Designing a minibinder against a Strongyloidea glucuronosyltransferase

This site on a Strongyloidea glucuronosyltransferase poses a mixed chemical problem: a binder must meet a strand's polar backbone, nonpolar side chains, and nearby histidine and aspartate residues all at once. The structures and binding outcomes here are computed predictions, not laboratory measurements.

Target sequence: MFRCRVTLLVLSLHSIDAYKFLVYSPIFGYSHTNFMGVIADTLTEAGHDVTVLMPIMDNEEAHKTGVKLTKKIIKTPPHPRVEEWMEQKSAMLSQMWTMQPSVFSLMQAVQNMSTSFAAQCEALITNDVLMKQLADEKFDVGIAEAF

Starting binder, 80 residues: MSEDERRRRVFRVFADGRNFDYDDDDDDDDDYIFLLLPVVFPDGRVIEIPAEVPKNGLDAFLEVLLEILEEAVEENKKRS

Modelled complex:
Amino acid sequence: MFRCRVTLLVLSLHSIDAYKFLVYSPIFGYSHTNFMGVIADTLTEAGHDVTVLMPIMDNEEAHKTGVKLTKKIIKTPPHPRVEEWMEQKSAMLSQMWTMQPSVFSLMQAVQNMSTSFAAQCEALITNDVLMKQLADEKFDVGIAEAF
Amino acid sequence: MSEDERRRRVFRVFADGRNFDYDDDDDDDDDYIFLLLPVVFPDGRVIEIPAEVPKNGLDAFLEVLLEILEEAVEENKKRS
């Protein structure tokens, strides 16, 4: 009698609900991708159903997902504005080495990055096939990193 | 308890991630990653989790984060 109560209590504690998580991890920098990937893998290891949505914002790093356990990865192509930004990024870094950046140049670089993230977000929400796919999953919670 | 005091408690937990000690050394707090993690629910409600993650306390941070996320999802499901 008493052993059955303890066994049922232990089984109850091991009966953890699996939740559906959506992790938003745009690929634009390894440290951010790795951090979000560690979060996704932690949730996966705990027994949750995890999907990682990874808009490609740096083609050279598109293969770096940051996950080791999580299998459900959705990569989406860059918006044309983001592709434009990626091409300018190499030239911008070269200029930083050869000239002193002005406050105006730095502010324009920050604004160009911000508009690229906004354009990528617009590309996601206007993709009706993707939005239906995500809606059909009925995720319990979404996670992002604010910069 | 004020919001500042609540935030300081959370910070100390993350700062001492392996040992959970409130008697912190200031020297141990030099290597942090500051993060703001928005958690979004299907009804559009957002919970922002502010965190200063010590580089050597990541595992403890992830354990606390997991508990917060699981509890938040459970509470949200009770509302539906």

At the start, the binder's first strand pairs with a target strand, and its second helix lies across a target helix and the neighbouring strands. Each trial modifies the best design so far and is compared with it. Residues belong to the binder unless marked as the target's.

1. Consider L35->P with E74->R. Do they raise, lower, or preserve predicted binding? They raise it, and both are carried forward. Loop residue 35 leaves target F35 and E145 for target F147, while helix residue 74 loses its hydrogen bond to target Y19. The binder shifts, bringing L37 against target M36. Proline may stiffen the approach to the strand, but neither substitution is tested alone.

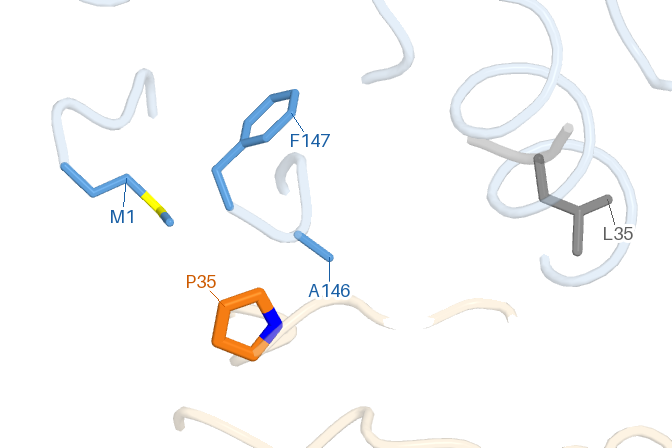
L35->P near target M1, A146 and F147, with the old binder overlaid on the new pose, the old side chain gray, the new one orange and target residues blue. Dashes in these pictures mark polar contacts in a single prediction; the text counts only contacts that most of the models share.

2. If we introduce L36->T and V73->I, should we expect the binder to improve? No, expect a decline. Beforehand, strand residue L36 grazes target E145, A146 and F147, and helix residue V73 rests against target Y19, F21 and V141. The variant cannot be placed reliably, so its contacts offer no explanation.

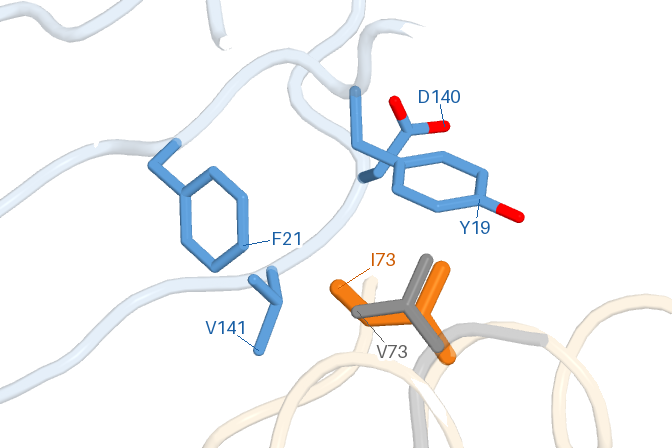
V73->I beside target Y19, F21, D140 and V141.

3. Would switching to the L58->Q and E63->R variant improve predicted binding? No, it is a setback. In the second helix, residue 58 trades a faint contact with target F35 for one with target V38, and residue 63 has no lasting partner in either form. The binder shifts and L37 loses target M36, which may contribute to the decline.

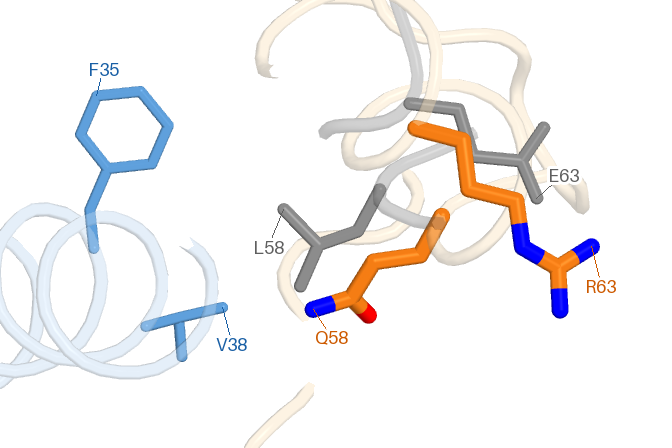
L58->Q and E63->R, shown with target F35 and V38.

4. Consider L36->T with L58->Q. Does predicted binding rise, fall, or hold? It falls. Both leucines touch the target only lightly, L36 around target A146 and L58 at target F35. Their replacements are more polar, but the variant's placement is too uncertain to show what changes at the interface.

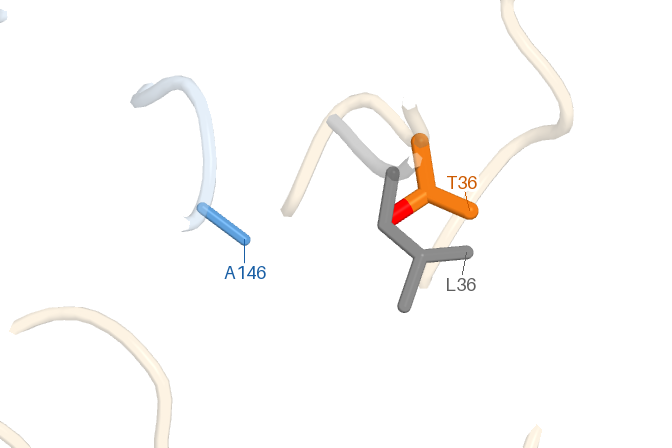
L36->T beside target A146.

5. Should we expect V13->A and G44->N to improve the binder? No, expect no meaningful change, so neither is kept. Shortening residue 13 in the first helix removes its contact with target M113, while residue 44 in the second strand has no steady partner before or after. V39 gains target V141 as the binder shifts. The lost contact appears dispensable.

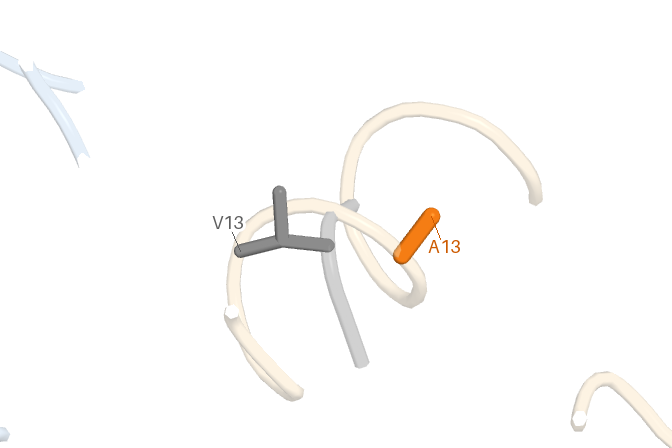
V13->A, with the old binder overlaid on the new pose and no target residue near enough to draw.

6. Would the R8->T and L69->T variant be a better binder? No, a setback is predicted. Residue 8 in the first helix makes no stable contact either way. In the second helix, L69 sits against target F21, L43 and I143, whereas threonine retains only target F21. A shorter, more polar side chain probably fills this greasy patch poorly, even though F11 and F14 gain contacts elsewhere.

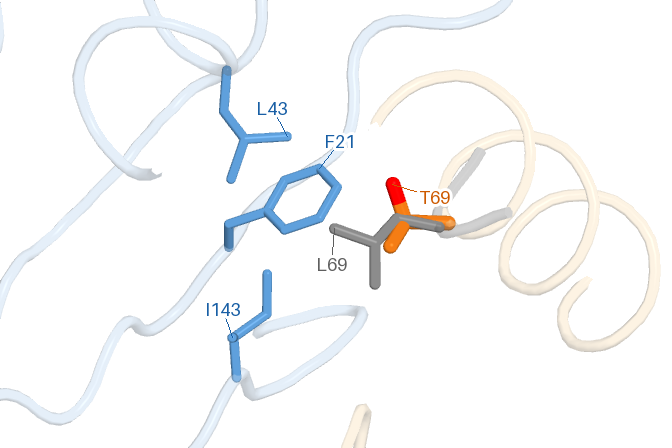
L69->T among target F21, L43 and I143.

7. Consider P38->L with V73->I. Do they raise, lower, or preserve modelled binding? They raise it, and both are kept. Strand residue 38 retains its backbone hydrogen bond to target A144, while its packing moves to target A146. I73 meets target Y19, F21 and V141, as valine does. Extra nonpolar bulk or a more regular strand may help, but the credit cannot be divided, and V73->I also features in the decline of trial 2.

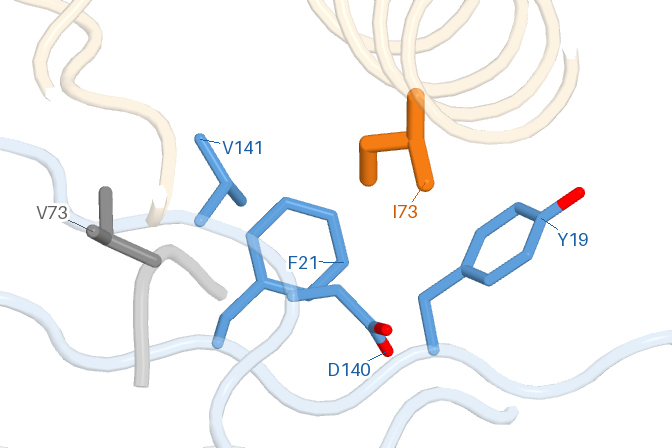
V73->I near target Y19, F21, D140 and V141, with the old binder overlaid on the new pose.

8. If we introduce V39->T and R74->Q, should we expect an improvement? No, expect a large decline. Strand residue 39 sits more firmly against target V141, and residue 74 still only brushes target Y19. These local changes explain little. The cost may lie in the accompanying shift, which separates L69 from target F21 and breaks the hydrogen bond from E70 to target H48.

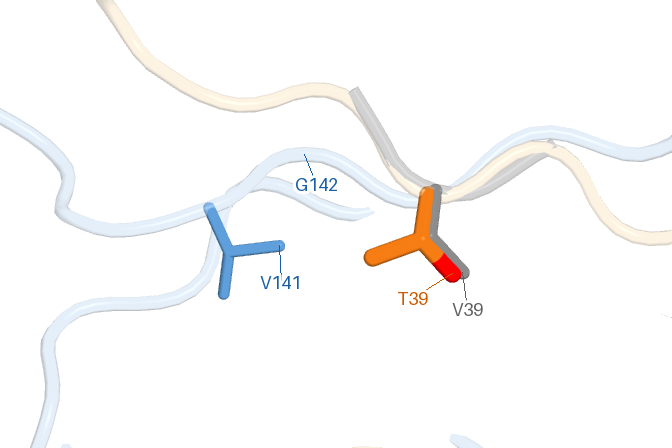
V39->T beside target V141 and G142.

9. Would switching to the D27->P and L62->A variant improve predicted binding? Yes, and both substitutions are carried forward. Loop residue 27 has no steady target contact in either form. Helix residue 62 keeps target V38 and exchanges target I39 for T42, while L66 gains target T42 and L37 gains target E145. Alanine may let the helices settle together, though proline could also contribute by restraining the loop.

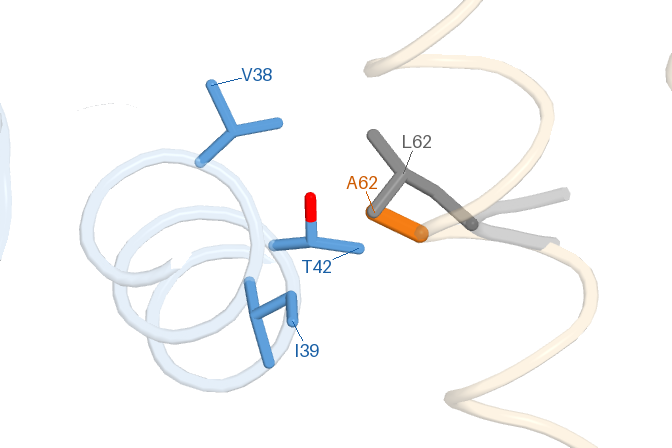
L62->A beside target V38, I39 and T42.

10. Consider L66->D with E70->A. Does predicted binding rise, fall, or hold? It falls sharply. In the second helix, L66 covers target T42 and A46; aspartate instead meets target L43 and hydrogen-bonds to target H48. Alanine at 70 loses glutamate's bond to that histidine and only skims target Y19. The replacement bond apparently cannot make up for lost packing and a charge beside nonpolar surface.

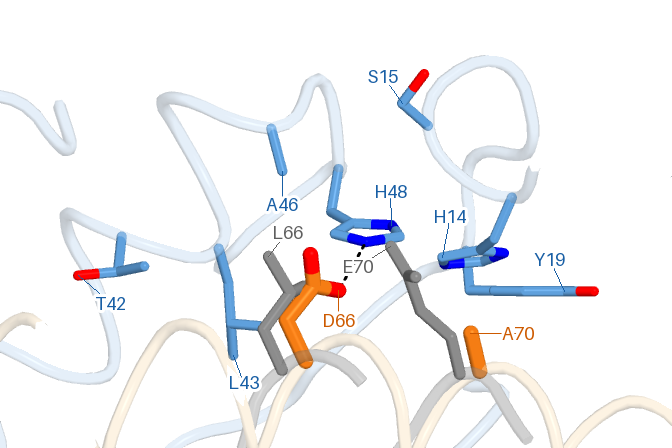
L66->D and E70->A among target residues including Y19, T42, L43, A46 and H48.

11. Should we expect L69->G and I73->V to improve the binder? No, expect a steep decline. Glycine loses target I143 and scarcely reaches target F21. Valine keeps target Y19 and V141 but trades target F21 for D140. Uncovering this hydrophobic patch is a likely cost, consistent with trial 6, and glycine may also loosen the helix.

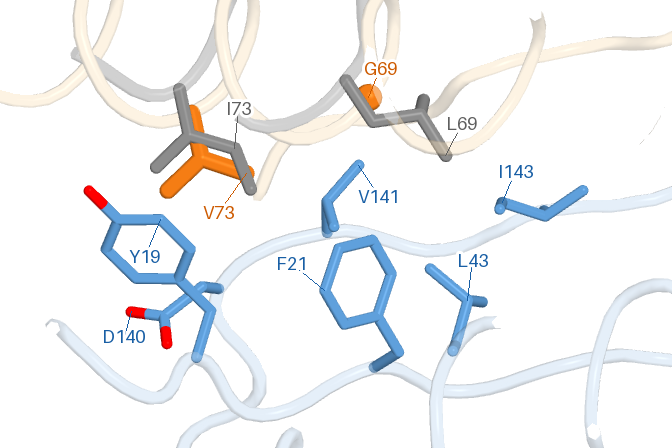
L69->G and I73->V among target Y19, F21, L43, D140, V141 and I143.

12. Would the L37->E and F41->R variant be a better binder? No, a major setback is predicted. In the first strand, L37 nestles among target F35, M36, I39 and E145, and F41 lies against target V141. The variant has no dependable pose. Charges plausibly suit these largely nonpolar surroundings badly, and glutamate could also repel target E145.

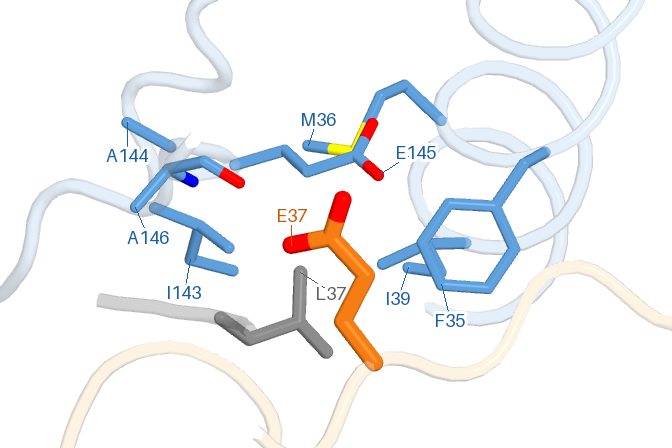
L37->E overlaid on the earlier design's pose, near target residues including F35, M36, I39 and E145.

13. Consider V40->I with L58->Q. Do they raise, lower, or preserve computed binding? They preserve it, and the best design so far stays unchanged. Strand residue 40 keeps its backbone hydrogen bond to target G142, which either side chain can support. Residue 58 loses target V38 but retains target F35, apparently at little cost.

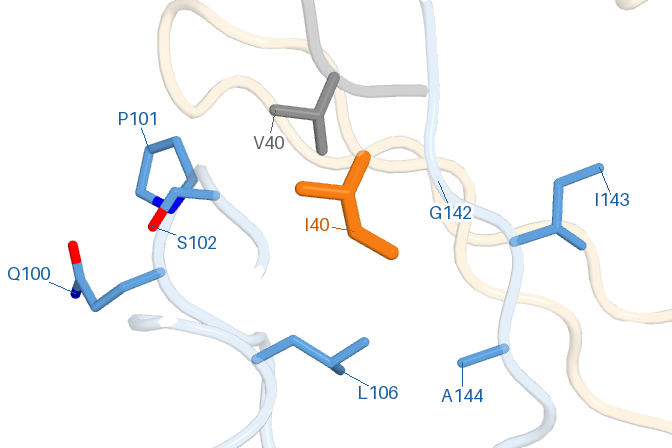
V40->I near target residues including L106, G142, I143 and A144.

14. If we introduce L36->T and L58->Q into the current design, should we expect an improvement? No, expect no meaningful change, and neither is kept. Threonine preserves leucine's backbone hydrogen bond and packing with target A146, while Q58 again holds only target F35. The same pair does worse in trial 4, suggesting that the substitutions adopted since then make these positions more tolerant.

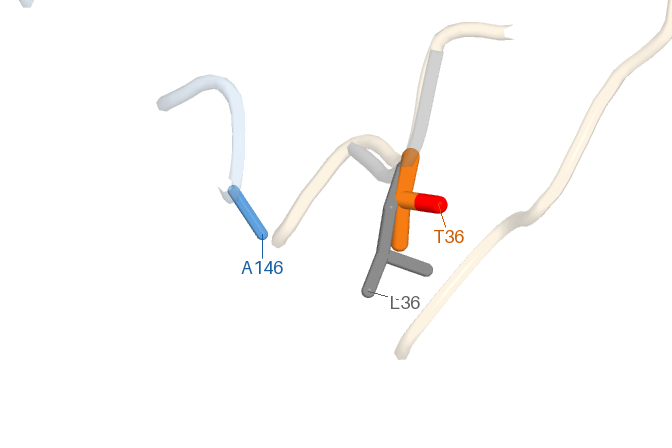
L36->T next to target A146.

15. Would switching to the L65->K and E70->Q variant improve predicted binding? No, it is a large setback. Helix residue 65 loses its contact with target I39. Q70 still hydrogen-bonds to target H48 but no longer lies snugly against target Y19 and H48. The binder shifts, and A62 loses target V38. Lysine's charge is probably a poor match for the target's isoleucine, although glutamine may share the blame.

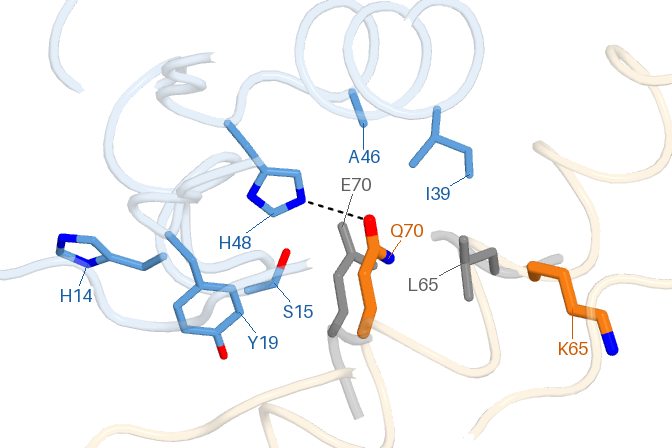
L65->K and E70->Q among target residues including Y19, I39, A46 and H48.

16. Consider L38->Y with E70->R. Does predicted binding rise, fall, or hold? It falls. Tyrosine keeps the backbone bond to target A144 and the contact with target A146. Arginine loses the hydrogen bond to target H48 and the contact with target Y19, while L66 parts from target T42 and A46. This points toward position 70 without isolating it.

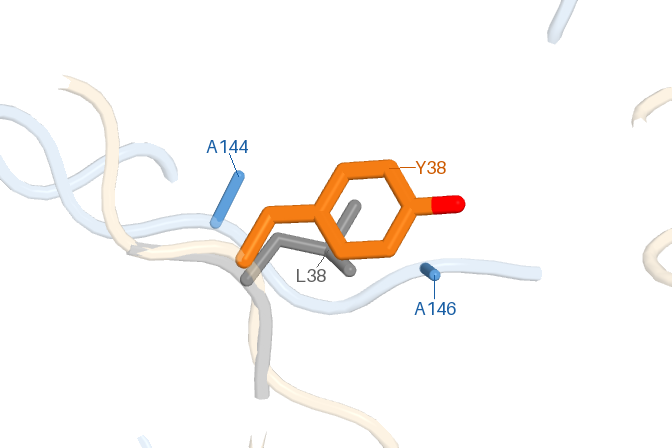
L38->Y beside target A144 and A146.

17. Should we expect F41->L and I73->R to improve the binder? No, expect a severe decline. Both original side chains touch target V141, and I73 also meets target Y19 and F21. No trustworthy pose emerges for the variant. A long, charged arginine may fit this patch poorly, but the loss of the ring at 41 could matter too.

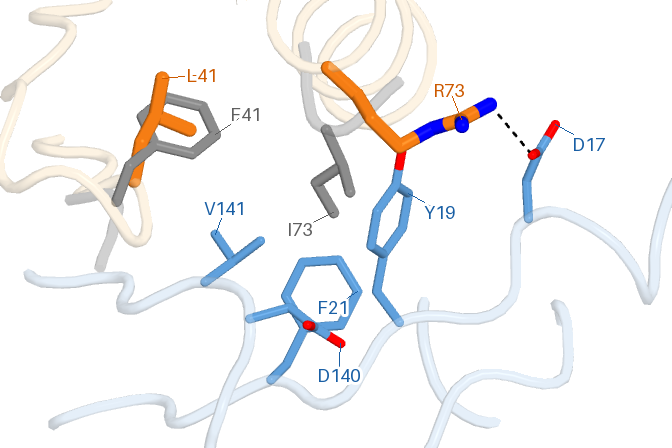
F41->L and I73->R among target D17, Y19, F21, D140 and V141.

18. Would the P35->A and L66->Y variant be a better binder? No, a large setback is predicted. Loop residue 35, by now back against target F35, keeps that contact and adds target E145. Tyrosine at 66 retains target A46 but leaves target T42 for L43 and H48, while E70 loses its hydrogen bond and packing with target H48. The bulky ring may crowd the glutamate away.

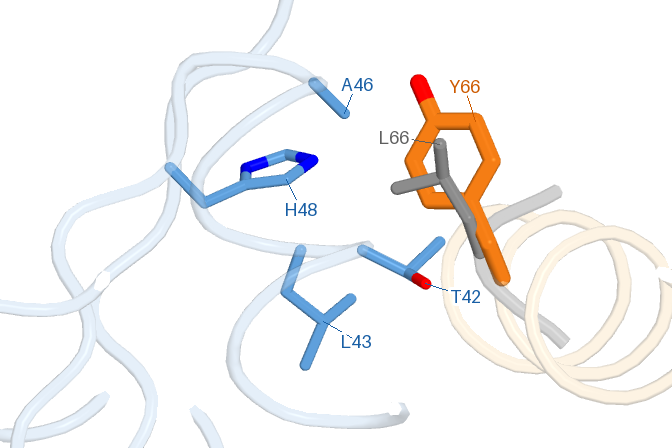
L66->Y among target T42, L43, A46 and H48.

The best design overall comes from trial 9 and carries D27->P, L35->P, P38->L, L62->A, V73->I and E74->R. Its predicted binding is far better than the starting binder's, and its interface is modelled with confidence.

Final sequence: MSEDERRRRVFRVFADGRNFDYDDDDPDDDDYIFPLLLVVFPDGRVIEIPAEVPKNGLDAFAEVLLEILEEAIRENKKRS

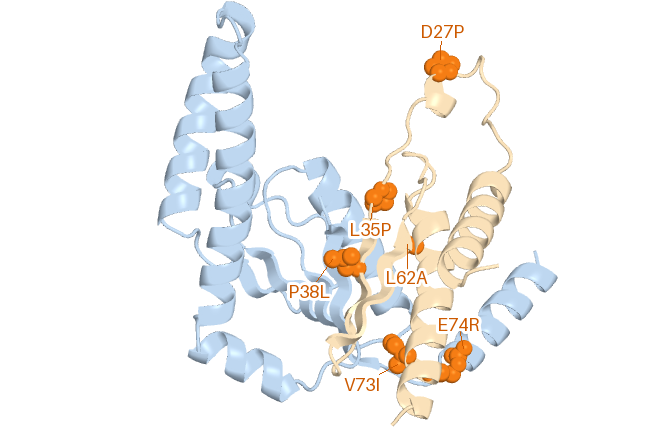
The final complex, with the target pale blue, the binder pale orange and side chains that differ from the start as orange spheres.

The predictions favor a binder that combines strand pairing with a largely nonpolar helix face, though paired substitutions leave each position's role an inference. The backbones of residues 36, 38 and 40 bond to target A146, A144 and G142, respectively, and allow some side-chain variety. Hydrophobic L37 and F41 cover the adjoining surface, with proline at 35 leading into the strand.

Along the helix, the predictions favor a small residue at 62, leucines at 65, 66 and 69, and isoleucine at 73. Polar contacts complete the interface, with E70 hydrogen-bonded to target H48 and K77, never varied, in a salt bridge with target D140. Position 58 appears forgiving in the final design. The predictions argue against placing charges in the hydrophobic face, shrinking residue 69, putting a bulky ring at 66, or disturbing the contact between E70 and target H48.